The starting design is a nanobody modelled against ribosomal-protein-alanine N-acetyltransferase from Bizionia, possibly a single domain of it.

Target: MIAVFDDYHIDRIEAYDAPQIHHLLASNYEHFETYFPKTLAENLTEELSEAFVKKKIDAFNNQEEFLFTIKKTITGAIVGLVFIKDLDWTIQKGEFGYGIAKDFQNKGIASKAIQNLTAYAFKTLNLKILIAIIYKDNSASIKVVEHSGFTWTRTLEKEFKPNNQSPLDMELYTLHHER

Starting nanobody: QVQLQESGGGLVMTGGSLRLSCAVSGRISDVYFMAWFRQAPGKEREFVSGMLWSVDGTYSADSVKDRFTISRDKTKNTVYLQMNSLKPEDTAVYYCAAISRRSNVNLELAENYAYWGQGTQVTVSS

Modelled complex:
Amino acid sequence: MIAVFDDYHIDRIEAYDAPQIHHLLASNYEHFETYFPKTLAENLTEELSEAFVKKKIDAFNNQEEFLFTIKKTITGAIVGLVFIKDLDWTIQKGEFGYGIAKDFQNKGIASKAIQNLTAYAFKTLNLKILIAIIYKDNSASIKVVEHSGFTWTRTLEKEFKPNNQSPLDMELYTLHHER
Amino acid sequence: QVQLQESGGGLVMTGGSLRLSCAVSGRISDVYFMAWFRQAPGKEREFVSGMLWSVDGTYSADSVKDRFTISRDKTKNTVYLQMNSLKPEDTAVYYCAAISRRSNVNLELAENYAYWGQGTQVTVSS
């Protein structure tokens, strides 16, 4: 167990998470379709989720990518996923990505999860730099990272290409570990 | 391989207080969640209060959350239930229970608990 806040807790990815990760993604298909299309596609069946979870456990153990779950403690329901991805160990940098179930948005859950995982990333994972890459119109995600102390750095031109769309500019947010 | 022993039950007047204890032994390092359940005559066991063993995190049923407080002393391997402002409706056998394996199960459901104490009777008189 990584952290506890309010009615929720944060775990690292575990083998027993697969059924609920499948449920989270399948039940929120349209909500995740735009910004999490690969994760969504990898979790459309329970069998796909078992393979996804196994891969993410191996990646975690090899320090290639860190996947965390946000769970409502009393029910055991997974309400969100948080990734620290695109690791660059030469400068100890990682990138946050996250998704919260539609019904659990705007409750401070993502903000508190990112705050707790920022502390974990600096203290336990030995990272020095955390970034988030956010579409300019995603005001909810911008608020989440700003509440965690991230600051805007610059625009990344044509950084993200949604399926069947022109590339989009993205906004880079950065947080440095305090000395 | 977790053993649980409740104590502290008894007879108490309405409005009174009582503290239950649950001594925990065996493979204590494997304990994930500790809970108190209660069973009144003719009723099913119901979740009262529970807590994470390794970190601070407590949960209580709505009917008791303003009156009952769960806590633990890890140096004594003991879980406590402080019951205040007791009512006749609180009369039941109180059970300590534990889950030692982490999973995504509903912790309010008695069927998900592998380890149980023998129970201690709490009787609240008018």

Numbering is sequential along each chain, not by an antibody scheme. The nanobody's F47, Y59, L107 and E108 gather around the target's I74, while Y32 and L52 meet the target's M1. From CDR3, R102 forms a salt bridge with the target's D11, and N104 hydrogen-bonds to its D17 and K71. Every structure and every effect of a replacement described here is computed, not measured.

## Trial 1

What do Y32W in CDR1 and S100T in CDR3 do together?

Result: The predicted effect is positive, and both enter the running best. Y32 lies against the target's M1, whereas the larger W32 meets H9. Position 100 has no consistent contact either way, and the binder's L52 leaves T73. Neither replacement can be credited alone.

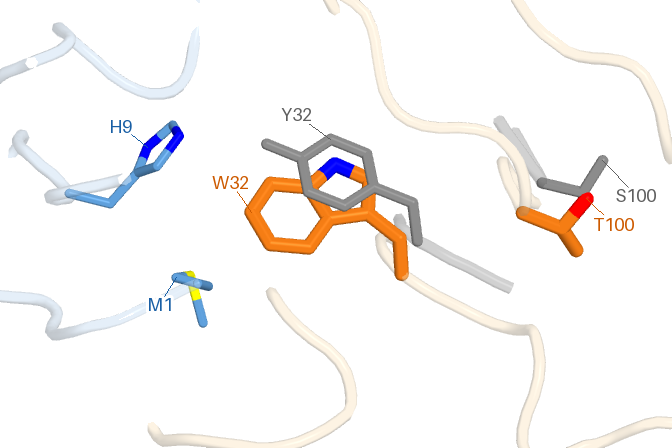
Y32W and S100T with the target's M1 and H9, old side chains in gray, new ones in orange and target residues in blue. The close-ups each come from a single predicted structure, whose polar contacts are dashed; a bond that most other predictions lack is treated as absent in the text.

## Trial 2

How does L107A in CDR3 fare?

Result: It ranks worse. Alanine keeps the backbone hydrogen bond to the target's I74 but loses leucine's side-chain contact with T73 and I74, probably leaving that patch underfilled. Among other shifts, the binder's S103 gains H9 and R102 loses its salt bridge.

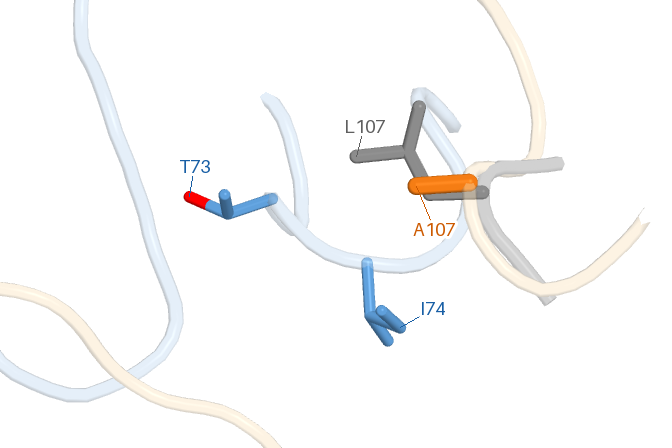
L107A with the target's T73 and I74.

## Trial 3

What about V105A, also in CDR3?

Result: The replacement is predicted to be helpful and joins the running best. Valine and alanine both only graze the target's I74, T75 and G76, so the contacts do not explain the gain.

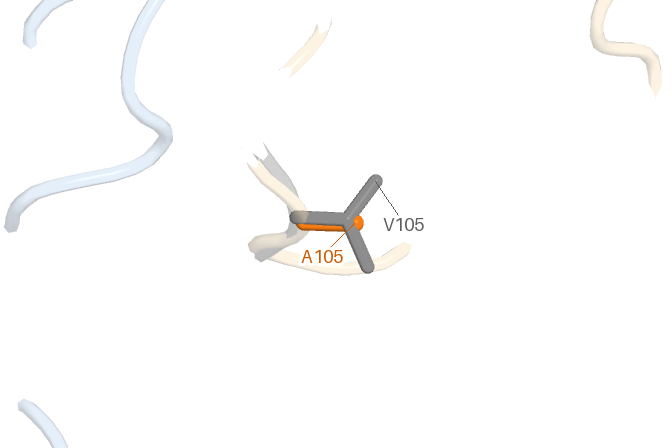
V105A, with no target residue close enough to draw.

## Trial 4

What follows from N104T in CDR3?

Result: The design ranks far worse, with no reliable placement on the target. N104 rests against the target's Y16, Q20, K71 and G76 and hydrogen-bonds to D17 and K71. Its amide can both donate and accept hydrogen bonds, an arrangement the shorter, branched threonine probably cannot reproduce.

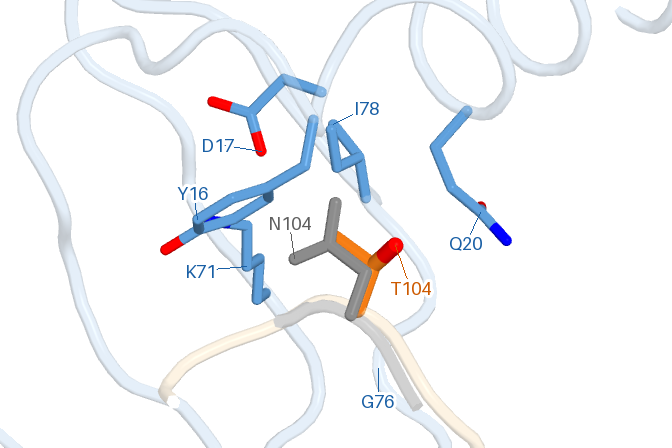
N104T with the target's Y16, D17, Q20 and K71.

## Trial 5

How do L52W and V55I in CDR2 perform as a pair?

Result: Their predicted effect is strongly negative, and the binding arrangement becomes uncertain. L52 covers the target's M1 and V4, and V55 also meets V4. Added bulk may crowd this hydrophobic spot, but the two effects cannot be separated.

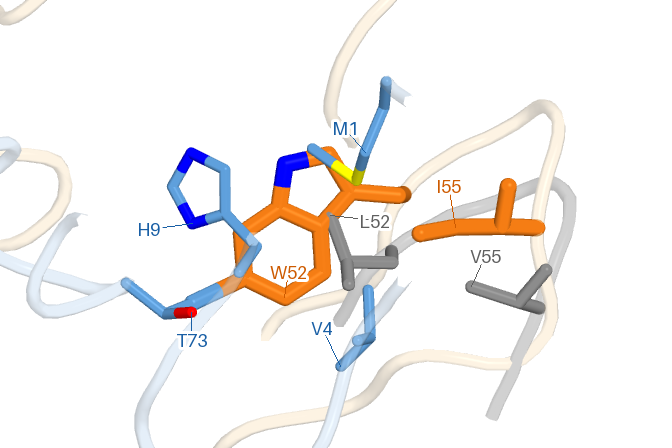
L52W and V55I with the target's M1, V4, H9 and T73.

## Trial 6

What happens with R102N in CDR3?

Result: It is predicted to be harmful. In the running best, R102 hydrogen-bonds to the target's H9 and forms a salt bridge with D11. Asparagine hydrogen-bonds to D11 and gains a backbone hydrogen bond with Y16, while the binder's V55 picks up M1. These neutral contacts apparently do not replace the charge pair.

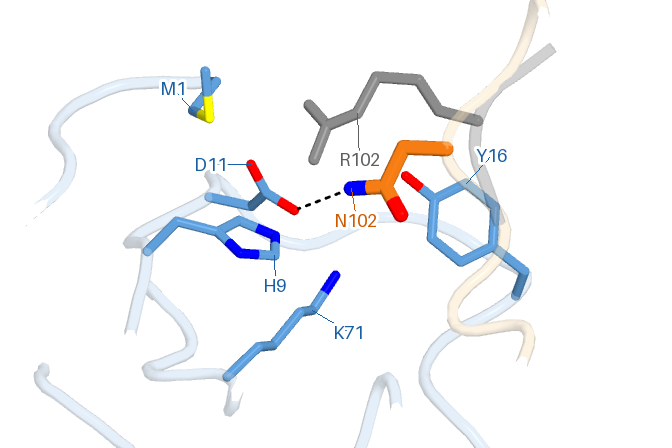
R102N with the target's H9, D11 and Y16.

## Trial 7

How does E108L in CDR3 compare?

Result: It ranks far worse. Both side chains touch the target's I74, so the local contact does not explain the drop. The cause may be indirect: the binder's R102 loses H9 and L107 loses T73, although L52 and N104 gain contacts.

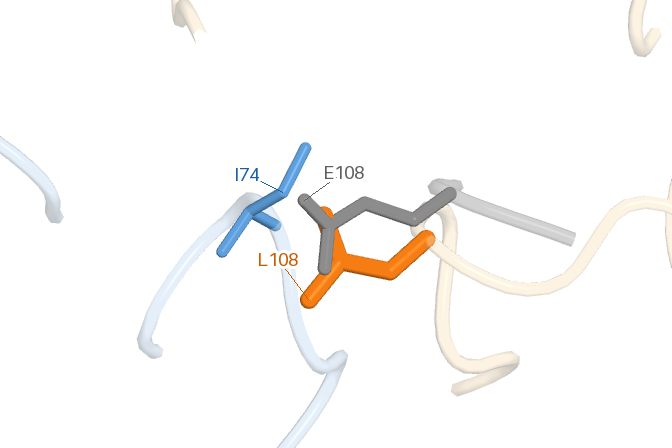
E108L with the target's I74.

## Trial 8

What does L52Y do in CDR2?

Result: The predicted effect is strongly negative. Tyrosine keeps leucine's contacts with the target's M1 and V4, reaches T73, and hydrogen-bonds to H9 and T73. However, the binder's R102 loses its own bond to H9. The larger ring may disturb its neighbours, and extra contacts need not mean a better design.

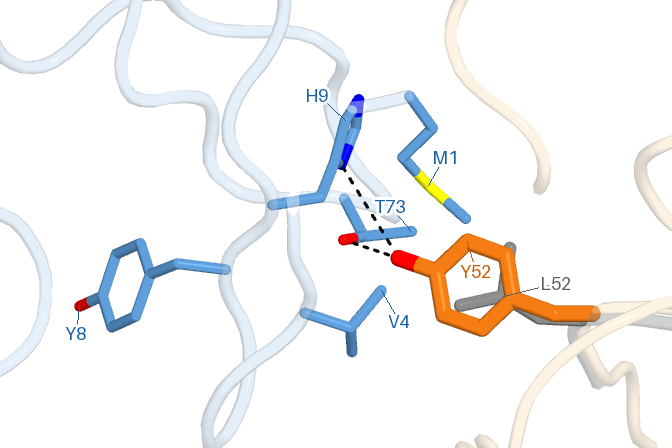
L52Y with the target's M1, V4, H9 and T73.

## Trial 9

Where does R102I in CDR3 leave the design?

Result: It ranks far worse, and no dependable complex emerges. Isoleucine's side chain can make neither arginine's salt bridge with the target's D11 nor its hydrogen bond to H9. Together with R102N, this suggests the site favors a long, positive side chain.

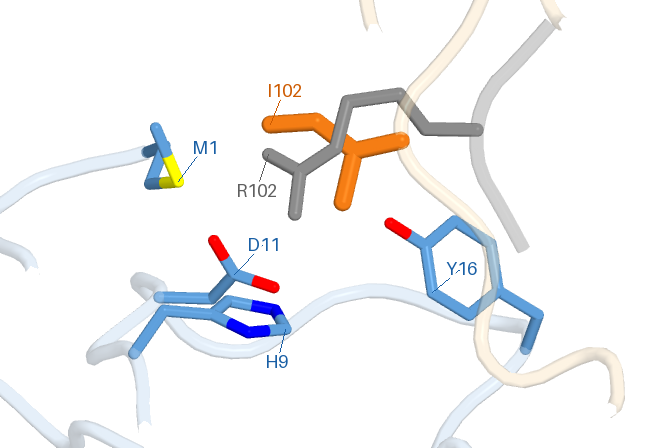
R102I laid onto the earlier design's pose, with the target's H9 and D11.

## Trial 10

What is the effect of L107T in CDR3?

Result: It is predicted to be very harmful, leaving the nanobody's position unresolved. Threonine is shorter and more polar than leucine and probably covers the target's T73 and I74 poorly. Its branching next to the backbone might also disturb the hydrogen bond to I74.

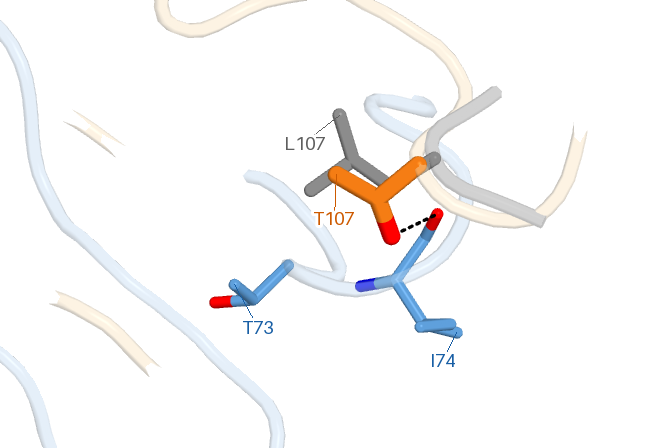
L107T with the target's T73 and I74.

## Trial 11

How does Y59K in CDR2 turn out?

Result: The variant ranks far worse and has no trustworthy pose. Y59 lies against the target's D7, T73 and I74 and hydrogen-bonds to T73. Lysine could in principle pair with D7, but its flexible chain is probably a poor substitute for the flat ring.

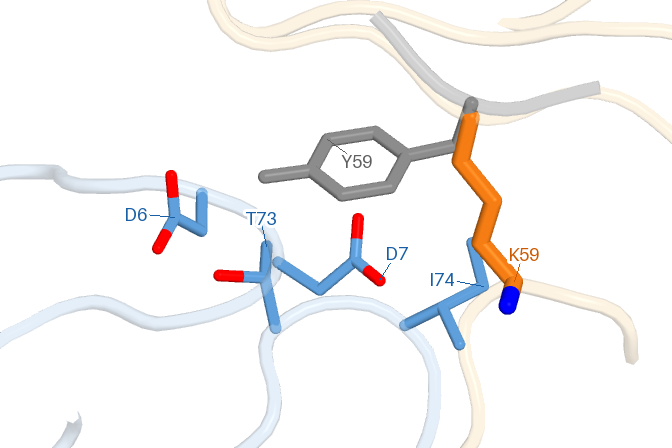
Y59K laid onto the earlier design's pose, with the target's D7, T73 and I74.

## Trial 12

What comes of L107F in CDR3?

Result: The predicted effect is strongly negative, and the docking is uncertain. Phenylalanine is hydrophobic like leucine, but larger and more rigid. Since smaller residues also rank worse, the fit against the target's T73 and I74 seems to depend on leucine's shape.

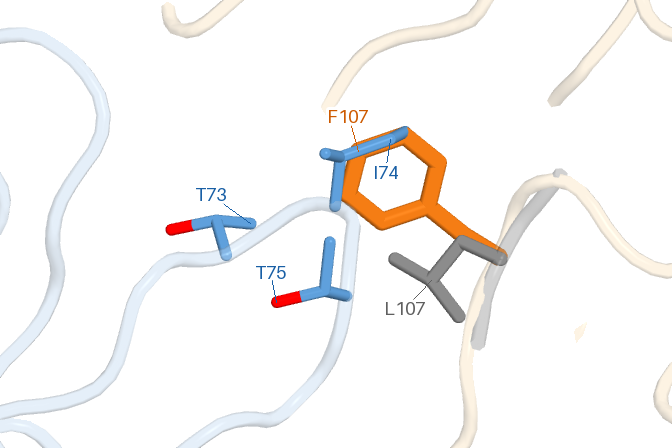
L107F laid onto the earlier design's pose, with the target's T73, I74 and T75.

## Trial 13

What do D56E in CDR2 and L107E in CDR3 do together?

Result: The pair ranks far worse, without a settled pose. D56 only brushes the target's V4, while L107 sits firmly against T73 and I74. A charge on that largely nonpolar patch is the likelier cause, though neither replacement is tested alone.

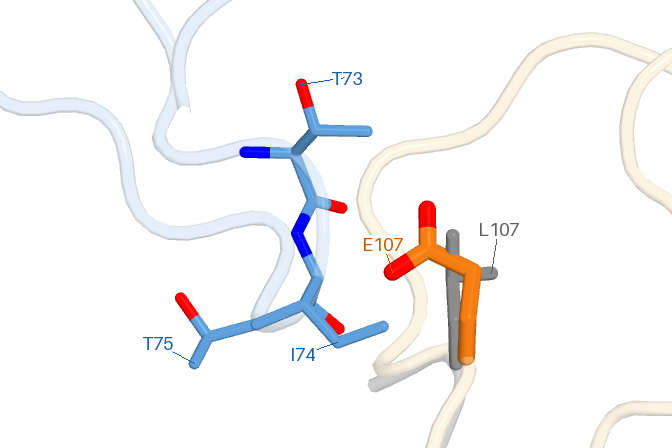
L107E laid onto the earlier design's pose, with the target's T73, I74 and T75.

## Trial 14

How does G57Y in CDR2 fare?

Result: It ranks better and is carried into the running best. Glycine makes no lasting contact, whereas tyrosine lies against the target's D7 and T73, plausibly filling unused space. The binder's Y59 gives up T73, hydrogen bond included, but stays on I74.

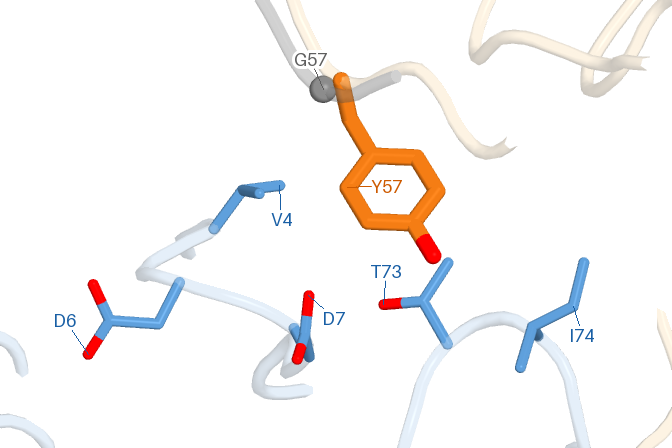
G57Y with the target's D7, T73 and I74.

## Trial 15

What happens with N104L in CDR3?

Result: It is predicted to be very harmful, and the nanobody cannot be placed reliably. Leucine resembles asparagine in shape, but its side chain cannot hydrogen-bond to the target's D17 and K71. As with N104T, losing the amide appears costly.

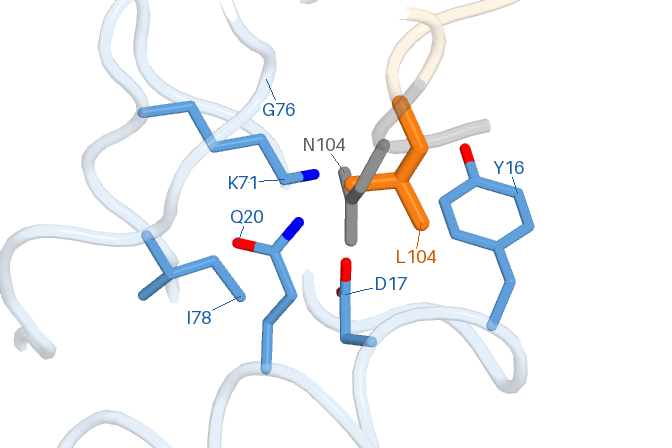
N104L with the target's Y16, D17, Q20 and K71.

## Trial 16

What does R102I do now that the running best carries Y57?

Result: Again it ranks far worse. This time there is a pose, in which I102 touches the target's M1 and has a backbone hydrogen bond with Y16. Arginine's links to H9 and D11 are gone, the likely reason for the drop.

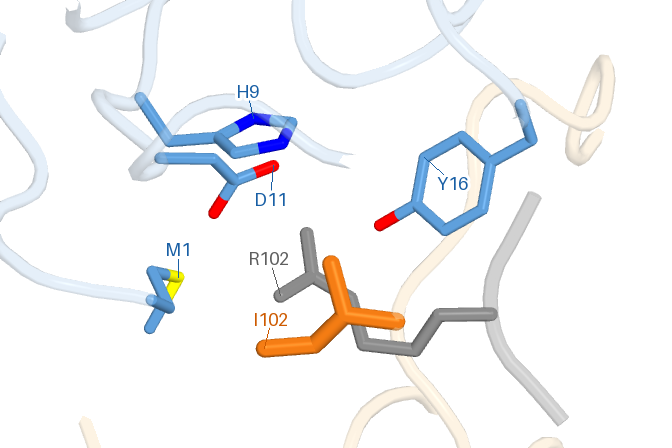
R102I with the target's M1, H9, D11 and Y16.

## The final design

The overall best combines Y32W, G57Y, S100T and V105A. It ranks far better than the start, and its predicted interface is confident.

Final nanobody: QVQLQESGGGLVMTGGSLRLSCAVSGRISDVWFMAWFRQAPGKEREFVSGMLWSVDYTYSADSVKDRFTISRDKTKNTVYLQMNSLKPEDTAVYYCAAITRRSNANLELAENYAYWGQGTQVTVSS

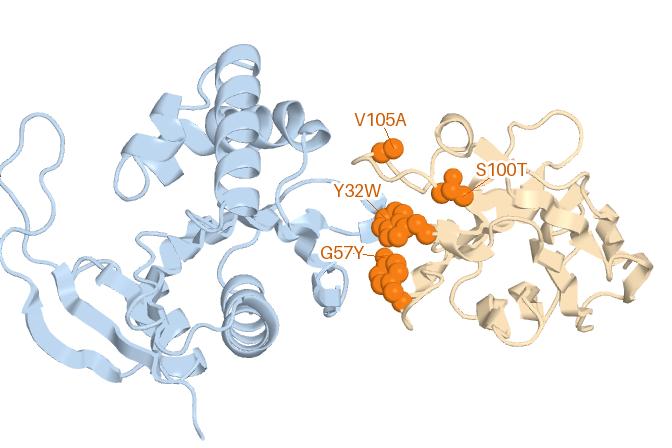
The final complex, with the target in pale blue, the binder in pale orange and side chains that differ from the start as orange spheres.

## What the target wants

The predictions favor a close fit around the target's T73 and I74: leucine at binder position 107, with its backbone hydrogen bond, and tyrosines at 57 and 59, beside F47 and E108. They also favor matched polar partners, with arginine at 102 for the target's H9 and D11, and asparagine at 104 for D17 and K71.

Modest aliphatic side chains at 52 and 55 suit the target's M1 and V4. Alanine is preferred to valine at 105, while W32, against the target's H9, is supported only in combination with T100.

The predictions argue against aromatic bulk at 52, lysine at 59, an uncharged residue at 102, loss of the amide at 104, smaller, larger or charged residues at 107, and leucine at 108.